Designing a minibinder for a PAAR repeat-containing protein

The starting design is an 83-residue minibinder that lays its strands and loops against a PAAR repeat-containing protein from Pseudomonadota. Every structure and every effect on binding here is a computational prediction, not a measurement.

Target sequence: MSDQLVVQGDMIKINPTFGPMIVNAPPVPMQMTVLPNIAGKAICVLGDERLPQIVGTYIKGAFTTPGVGTARVMGLAPNQPQPWLVVGGKPALCKGAQFQVLFLPTVPAVNPVNGVPDVPAPAMGTGVFIATEVGVVAG

Starting binder: MLEDVEIEEYESPFGNIYEFKFKDDDGYVYYAFVRIDDEGKAYLWGAFRKSPGDYIFEELDIDEFDADDISEEILDYLEEFIN

Modelled complex:
């Protein structure tokens, strides 16, 4: 079985549904802890997914004046770390399935009709790695 | 008993948010989020747990976790951290 490796230039995209919240955030590039190899691109390794900090807005039901929060990758799908392909002492990452994303609201959304702010809670959603070019395939 | 406790603080218009990352004796990894209410009382805002050797976090039921010995230790750590 083969899958694309996550490499320099690939992006994290957050799906909008986080429980009762709808989150809007742009895709952000992966950050790398391993230097580029001879092929000119670094391979993302386990732990690199935790480095991007993603700022987004959210709405929730009648609270349609957007709030603000941050998202980050929390958990990975079991097929994303590749323990047989170690780079810089850590498993390489494959695109794989969806991973878990935590959204931490820091500025509440507001109901524009009555001015009442939301009382939000942290929520889990999902995201995907997006390959921006034909990448190196593991498998 | 809590191991490898890390605390991070985030500002919010509704009071500061405290993120606790720690492990229990069985190797489970936790993220617990604590807020301070208008009367200055700390309360659990969210909690998540990952089994050892797993990559997936599960969301914990706050009411059940809040009654746990672990939640009491978290709140004690916060009191010492703030004071």
């Amino acid at each position: 079985m083969s899958d694309q490796l996550v490499v320099q230039g690939d992006m994290i995209k957050i799906n909008p549904t986080f429980g009762p919240m709808i989150v809007n955030a742009p895709p952000v590039p992966m950050q790398m802890t391993v230097l580029p190899n001879i092929a000119g691109k670094a391979i993302c390794v386990l732990g690199d997914e935790r480095l991007p900090q993603i700022v987004g807005t959210y709405i929730k039901g009648a609270f349609t004046t957007p709030g603000v929060g941050t998202a980050r990758v929390m958990g990975l799908a079991p097929n994303q770390p590749q323990p047989w392909l170690v780079v810089g002492g850590k498993p390489a990452l494959c695109k794989g399935a969806q991973f878990q994303v935590l959204f931490l609201p820091t500025v509440p959304a507001v109901n524009p009709v009555n001015g009442v702010p939301d009382v939000p809670a942290p929520a889990m959603g999902t995201g995907v790695f997006i390959a921006t070019e034909v990448g190196v395939v593991a498998g | 008993m809590l191991e490898d406790v890390e605390i991070e603080e985030y500002e919010s218009p509704f009071g500061n948010i405290y993120e606790f990352k720690f492990k229990d004796d069985d190797g489970y990894v936790y993220y617990a989020f604590v807020r301070i209410d208008d009367e200055g009382k700390a309360y659990l805002w969210g909690a998540f747990r990952k089994s050892p050797g797993d990559y997936i976090f599960e969301e914990l039921d706050i009411d059940e976790f809040d009654a746990d010995d672990i939640s009491e230790e978290i709140l004690d750590y916060l009191e010492e951290f703030i004071n």

The binder's F33, W45 and F48 cover a nonpolar patch around target L102, L104 and P122. Its Y10, E19 and Y31 meet the target's arginines, while loops reach target T106 and L76. Each step mutates the best design so far, called the reference.

Were the binder to carry I17V, at a second-strand position that grazes target P105 and T106, how would it fare? Likely worse than the reference, which stays. No reliable pose emerges, and such faint contacts do not explain why losing a methyl group matters.

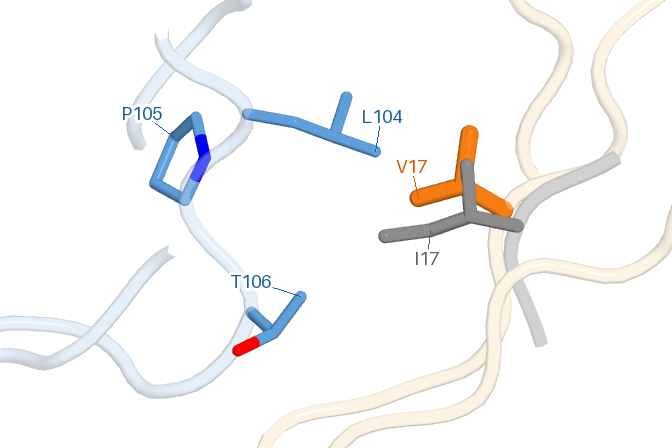
I17V is overlaid on the earlier pose near target L104, P105 and T106, with the old side chain gray, the new orange and target residues blue. Here and below, any dashes link polar atoms that lie close in one sampled model; the discussion ignores those that don't recur across predictions.

Loop residue Y55 rests on target L46, L76 and P81, F57 lies on target M74 and M124, and E59 skims target P122. After Y55I, F57M and E59L, does predicted binding go down? Yes, steeply, and they are dropped. The model cannot place this variant confidently. Removing both rings may strip the loop of packing, though no mutation is isolated.

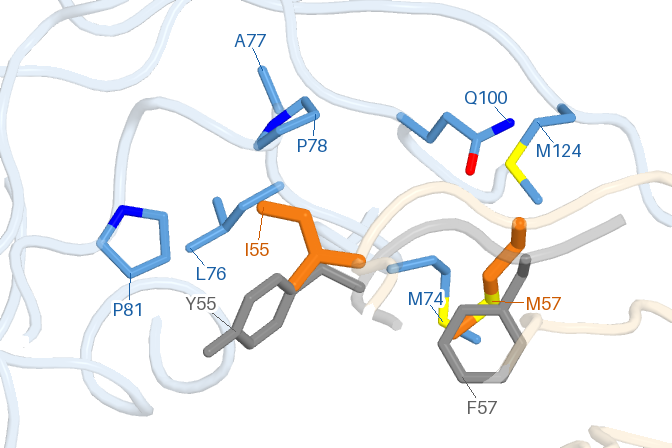
Y55I and F57M are shown near target M74, L76, P81 and M124.

Does F57I alone, replacing that ring on target M74 and M124, make the binder less effective? No, it is predicted to be about equally effective, so the reference stands. Isoleucine keeps both contacts and the backbone hydrogen bond to target Q100, suggesting that a ring is not essential here.

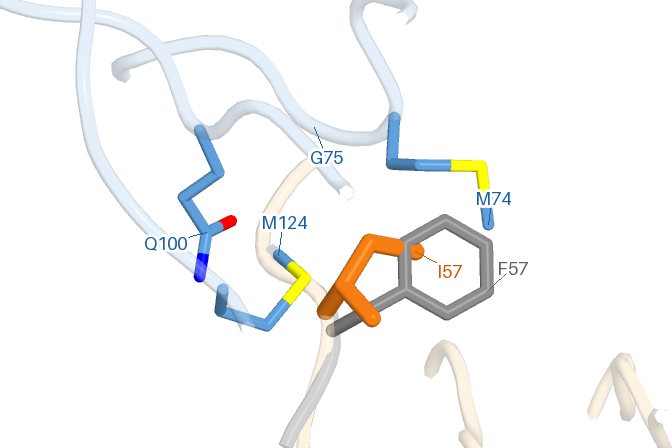
F57I is shown with target M74, G75, Q100 and M124.

Would F48M, in the fourth strand against target L102, P122 and M124, be expected to raise or lower binding? Lower it, most likely, so F48 stays. The pose becomes uncertain. Flexible methionine may cover this patch less well than a broad, rigid ring.

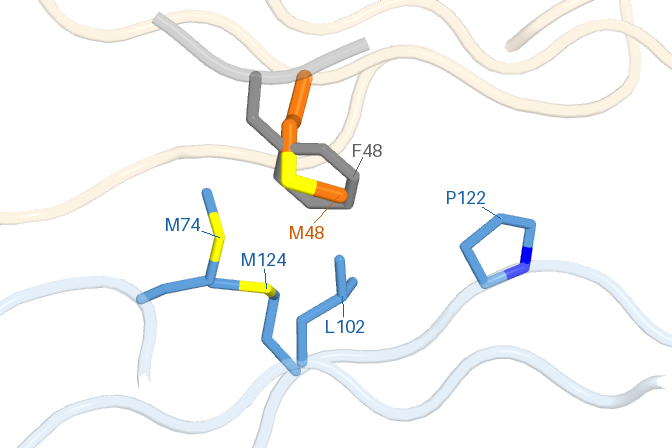
F48M is shown with target M74, L102, P122 and M124.

Is F33T, which changes the third-strand residue lying on target L102, L104 and P122, worse than the reference? Yes, far worse by prediction, and it is discarded. No dependable pose is found. Threonine is probably too short and polar to cover these nonpolar side chains.

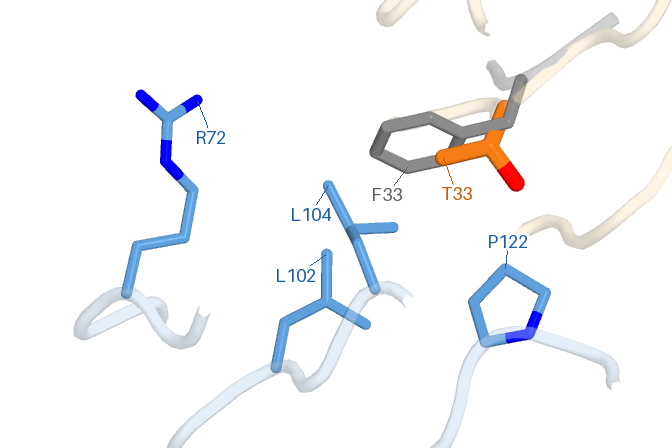
F33T is shown with target R72, L102, L104 and P122.

F14 touches target P108, W45 spans target L104, P105 and P120 through P122, and F48 sits on the neighboring patch. How would F14M, W45F and F48K fare together? Likely far worse, leaving the reference unchanged. No trustworthy pose results. A charged lysine on nonpolar surface is a plausible cause, but the other mutations may contribute.

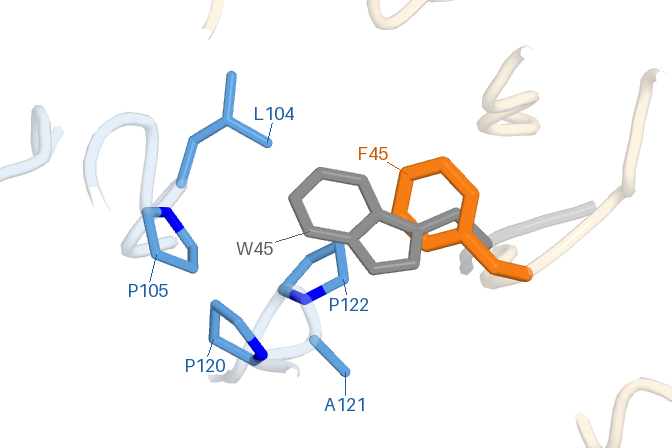
W45F is overlaid on the earlier pose beside target L104, P105, P120, A121 and P122.

After P13S, at a loop proline resting on target V107, does predicted binding fall? No, it rises, and this becomes the reference. Serine keeps that contact and hydrogen-bonds to the backbone of target T106, including through its own backbone. S12 loses its bond there, but F14 gains packing on target P105 and T106. Unlike proline, serine has a backbone NH and a hydroxyl to donate, which probably helps seat the loop.

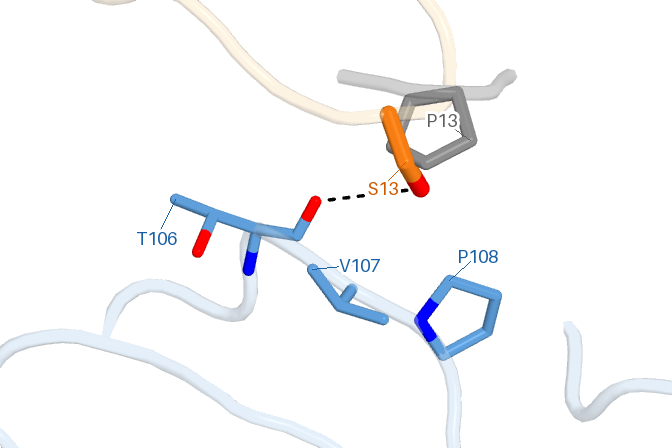
P13S is shown with target T106, V107 and P108.

F33 and F48 share target L102, and I56 leans on target Q100. Do F33A, F48L and I56A make the binder less effective? Yes, the model expects so, and none is kept. A33 has no lasting contact, L48 retains target M74 and M124 but loses L102 and P122, and A56 only brushes the surface. The smaller side chains probably leave the interface underfilled.

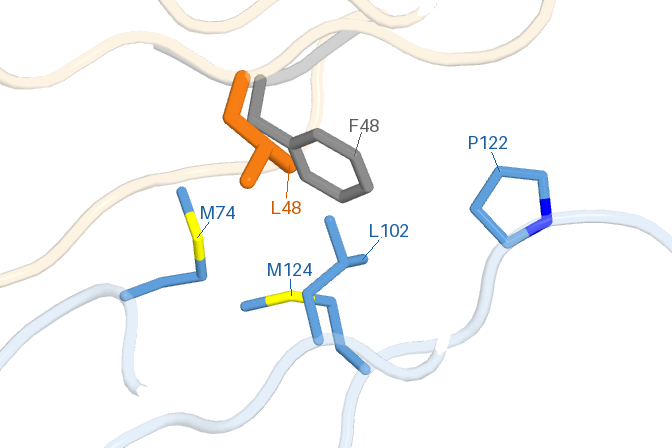
F48L is shown with target M74, L102, P122 and M124.

Y31 hydrogen-bonds to target R50, F33 covers target L102 and L104, and W45 packs around target P120 and bonds to its backbone. Would Y31F, F33Y and W45Q be expected to raise or lower binding? Raise it, most likely, and all are carried forward. F31 loses the hydrogen bond but still lies on target R50 and M74, Y33 adds target M74 and P122, and Q45 touches only target P122. Binder E8 also engages target Q53 and R72, and Y10 reaches target T70. Wider coverage there may outweigh the lost tryptophan, though the credit cannot be divided.

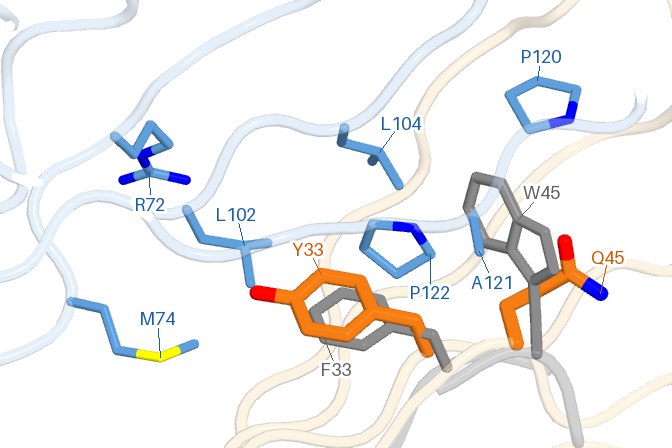
W45Q and F33Y are shown near target M74, L102, L104 and P122.

E11 grazes target T106, G46 grazes target P122, and Y33 stretches from target M74 to P122. Is a variant with E11D, Y33F and G46Q worse? Yes, it is predicted to be much worse and is set aside. D11 and Q46 remain marginal, F33 loses target M74, and the recent gains at E8 and Y10 vanish. The missing hydroxyl or added bulk in place of glycine may shift the sheet.

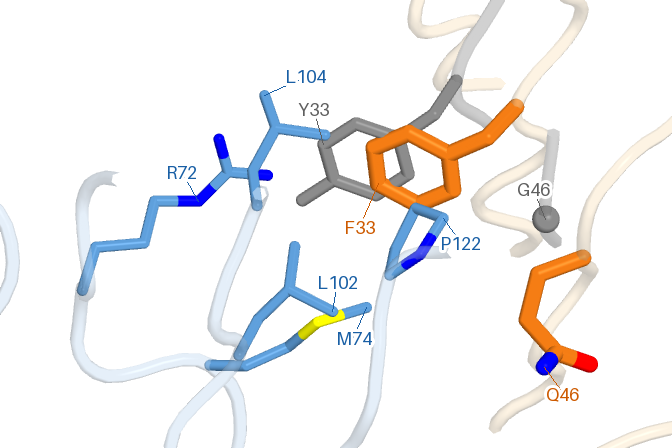
Y33F and G46Q are shown near target R72, M74, L102, L104 and P122.

How would S12A fare, given that this loop serine sits against target T106? Likely on par with the reference, which is retained. Alanine makes the same contact, so the hydroxyl appears dispensable here.

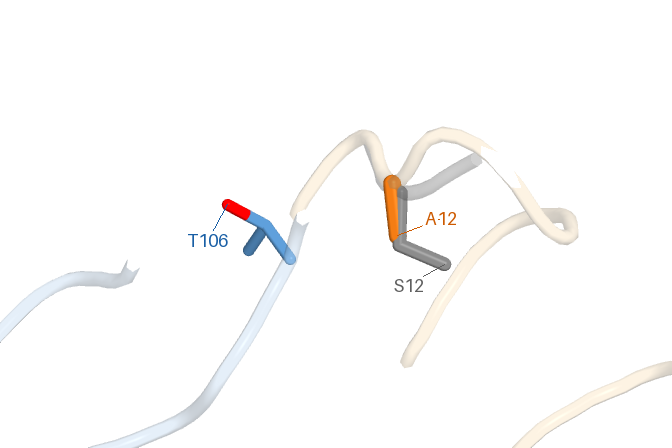
S12A is shown with target T106.

After E59V, at a fifth-strand position just brushing target M124, does predicted binding drop? Yes, so E59 stays. Valine touches just as lightly, while binder E8, Y10 and E19 lose contacts with target Q53, T70 and R50, respectively. Nothing local explains these losses.

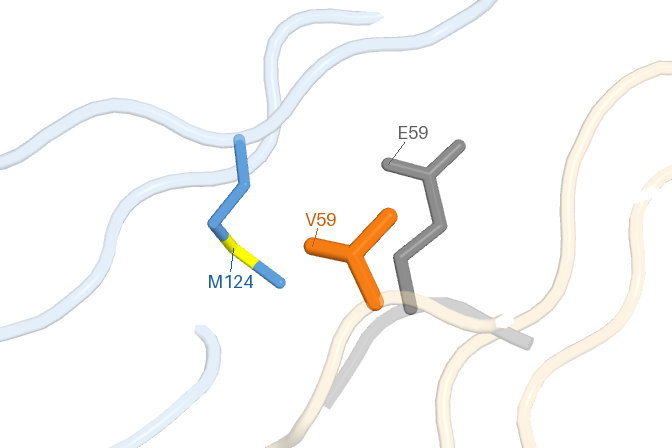
E59V is shown with target M124.

Is E11T, in the loop at the fringe of target T106, expected to weaken the binder? No, predicted binding is about equal, and the reference holds. Threonine is just as peripheral, so the charge here probably matters little.

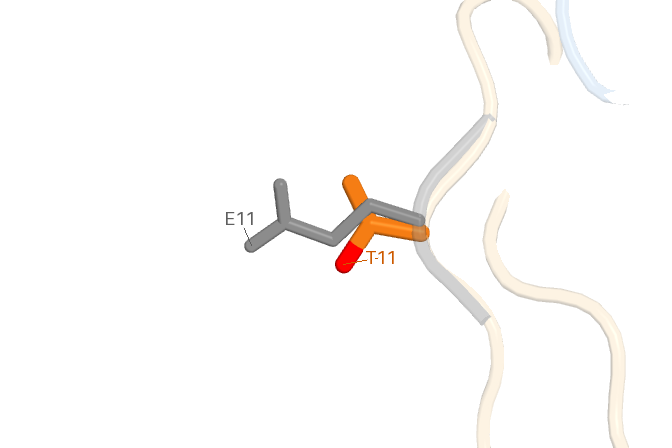
E11T is shown with no target residue close enough to draw.

I56 lies on target P78 and Q100, while the binder's I74 and E79, in its second helix, make no lasting target contact. Would I56M, I74V and E79D be predicted to raise or lower binding? Raise it, most likely, giving a new reference. M56 adds target A77, and the helix positions remain uninvolved. Methionine's reach may help, but an indirect effect from the helix cannot be excluded.

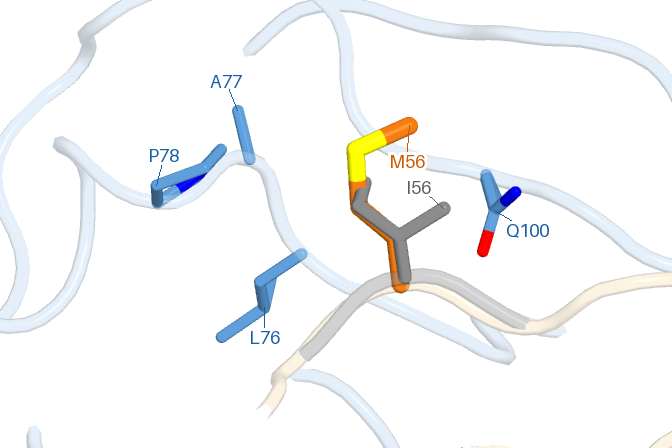
I56M is shown with target L76, A77, P78 and Q100.

F31 rests on target R50 and M74, Q45 on target P122, and F57 on target M74 and G75. Is a variant with F31Y, Q45M and F57L worse? Yes, by prediction, and it is not kept. Y31 regains its hydrogen bond to target R50 and M45 adds target P120, but L57 moves its packing to target M124. Binder Y33 also leaves target M74, and E19 loses its salt bridge to target R72. These losses may outweigh the gains.

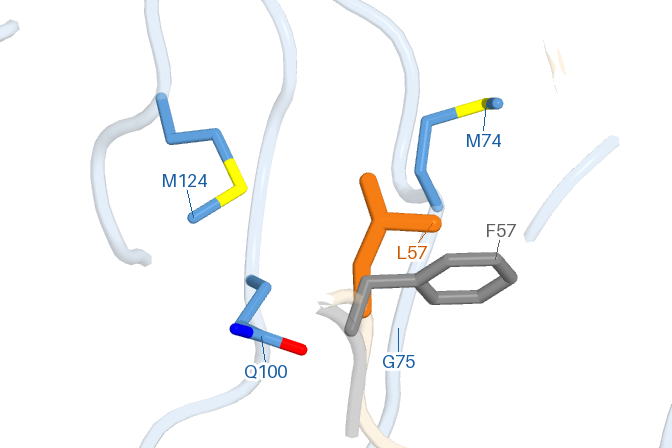
F57L is shown with target M74, G75, Q100 and M124.

E8 pairs with target Q53 and R72, M56 covers target A77, P78 and Q100, and E59 skims target M124. How would E8L, M56L and E59Q fare? Likely about level, so the reference remains. L8 gives up the polar bonds, L56 keeps only target Q100, and Q59 stays marginal. New packing by F48 on target P122 and Y55 on target P78 may compensate, although Y55 loses its backbone bond to target L76.

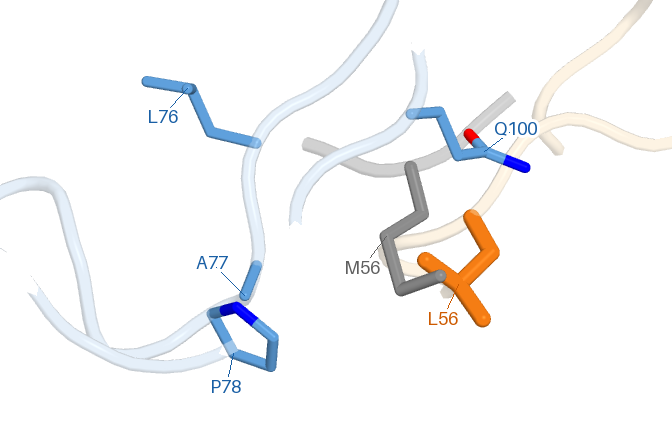
M56L is shown with target L76, A77, P78 and Q100.

E8 holds target Q53 and R72, Q45 meets target P122, and F57 covers target M74 and G75. After E8W, Q45V and F57M, does predicted binding decline? Yes, sharply, and they are rejected. W8 finds no stable contact, V45 keeps target P122, and M57 lies on target M74, Q100 and M124. Binder E19 and F31 both lose target R50, and Y10 loses target T70. Since the previous step tolerated losing E8's charge, that loss alone is an unlikely explanation.

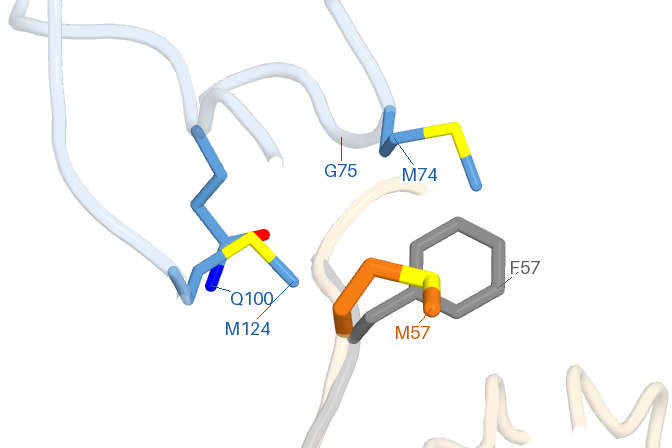
F57M is shown with target M74, G75, Q100 and M124.

The best design overall carries P13S, Y31F, F33Y, W45Q, I56M, I74V and E79D. It is predicted to bind far better than the start, with a confidently modelled interface.

Final binder: MLEDVEIEEYESSFGNIYEFKFKDDDGYVYFAYVRIDDEGKAYLQGAFRKSPGDYMFEELDIDEFDADDISEEVLDYLDEFIN

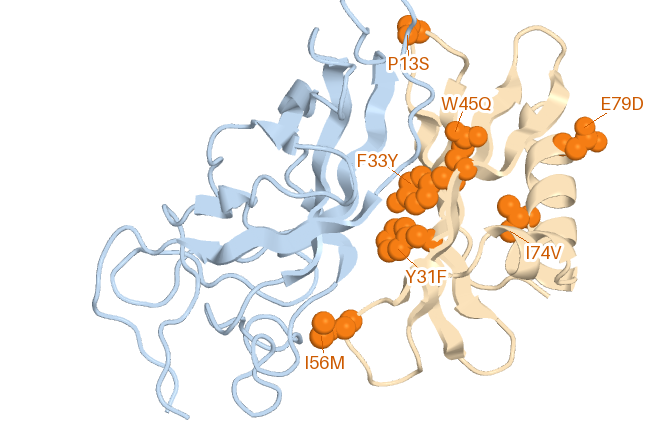
The final complex shows the target in pale blue and the binder in pale orange, with side chains that differ from the start as orange spheres.

What does this target want from a binder? The predictions favor aromatic rings at binder positions 33 and 48, covering target M74, L102, L104, P122 and M124, and serine at 13 to bond with the backbone of target T106. The best design also sets F14 by target P108, F31 on target R50, and Y55 and M56 along target L76 to P78, while Y10, E8 and E19 give target R72 polar and acidic partners. These choices are not tested singly. Position 57 accepts phenylalanine or isoleucine, position 45 can do without tryptophan in the right company, and positions 11 and 12 tolerate the modest swaps tried alone. The predictions argue against small side chains at 33, replacing the ring at 48, and valine at 17 or 59, even though those last positions make little contact.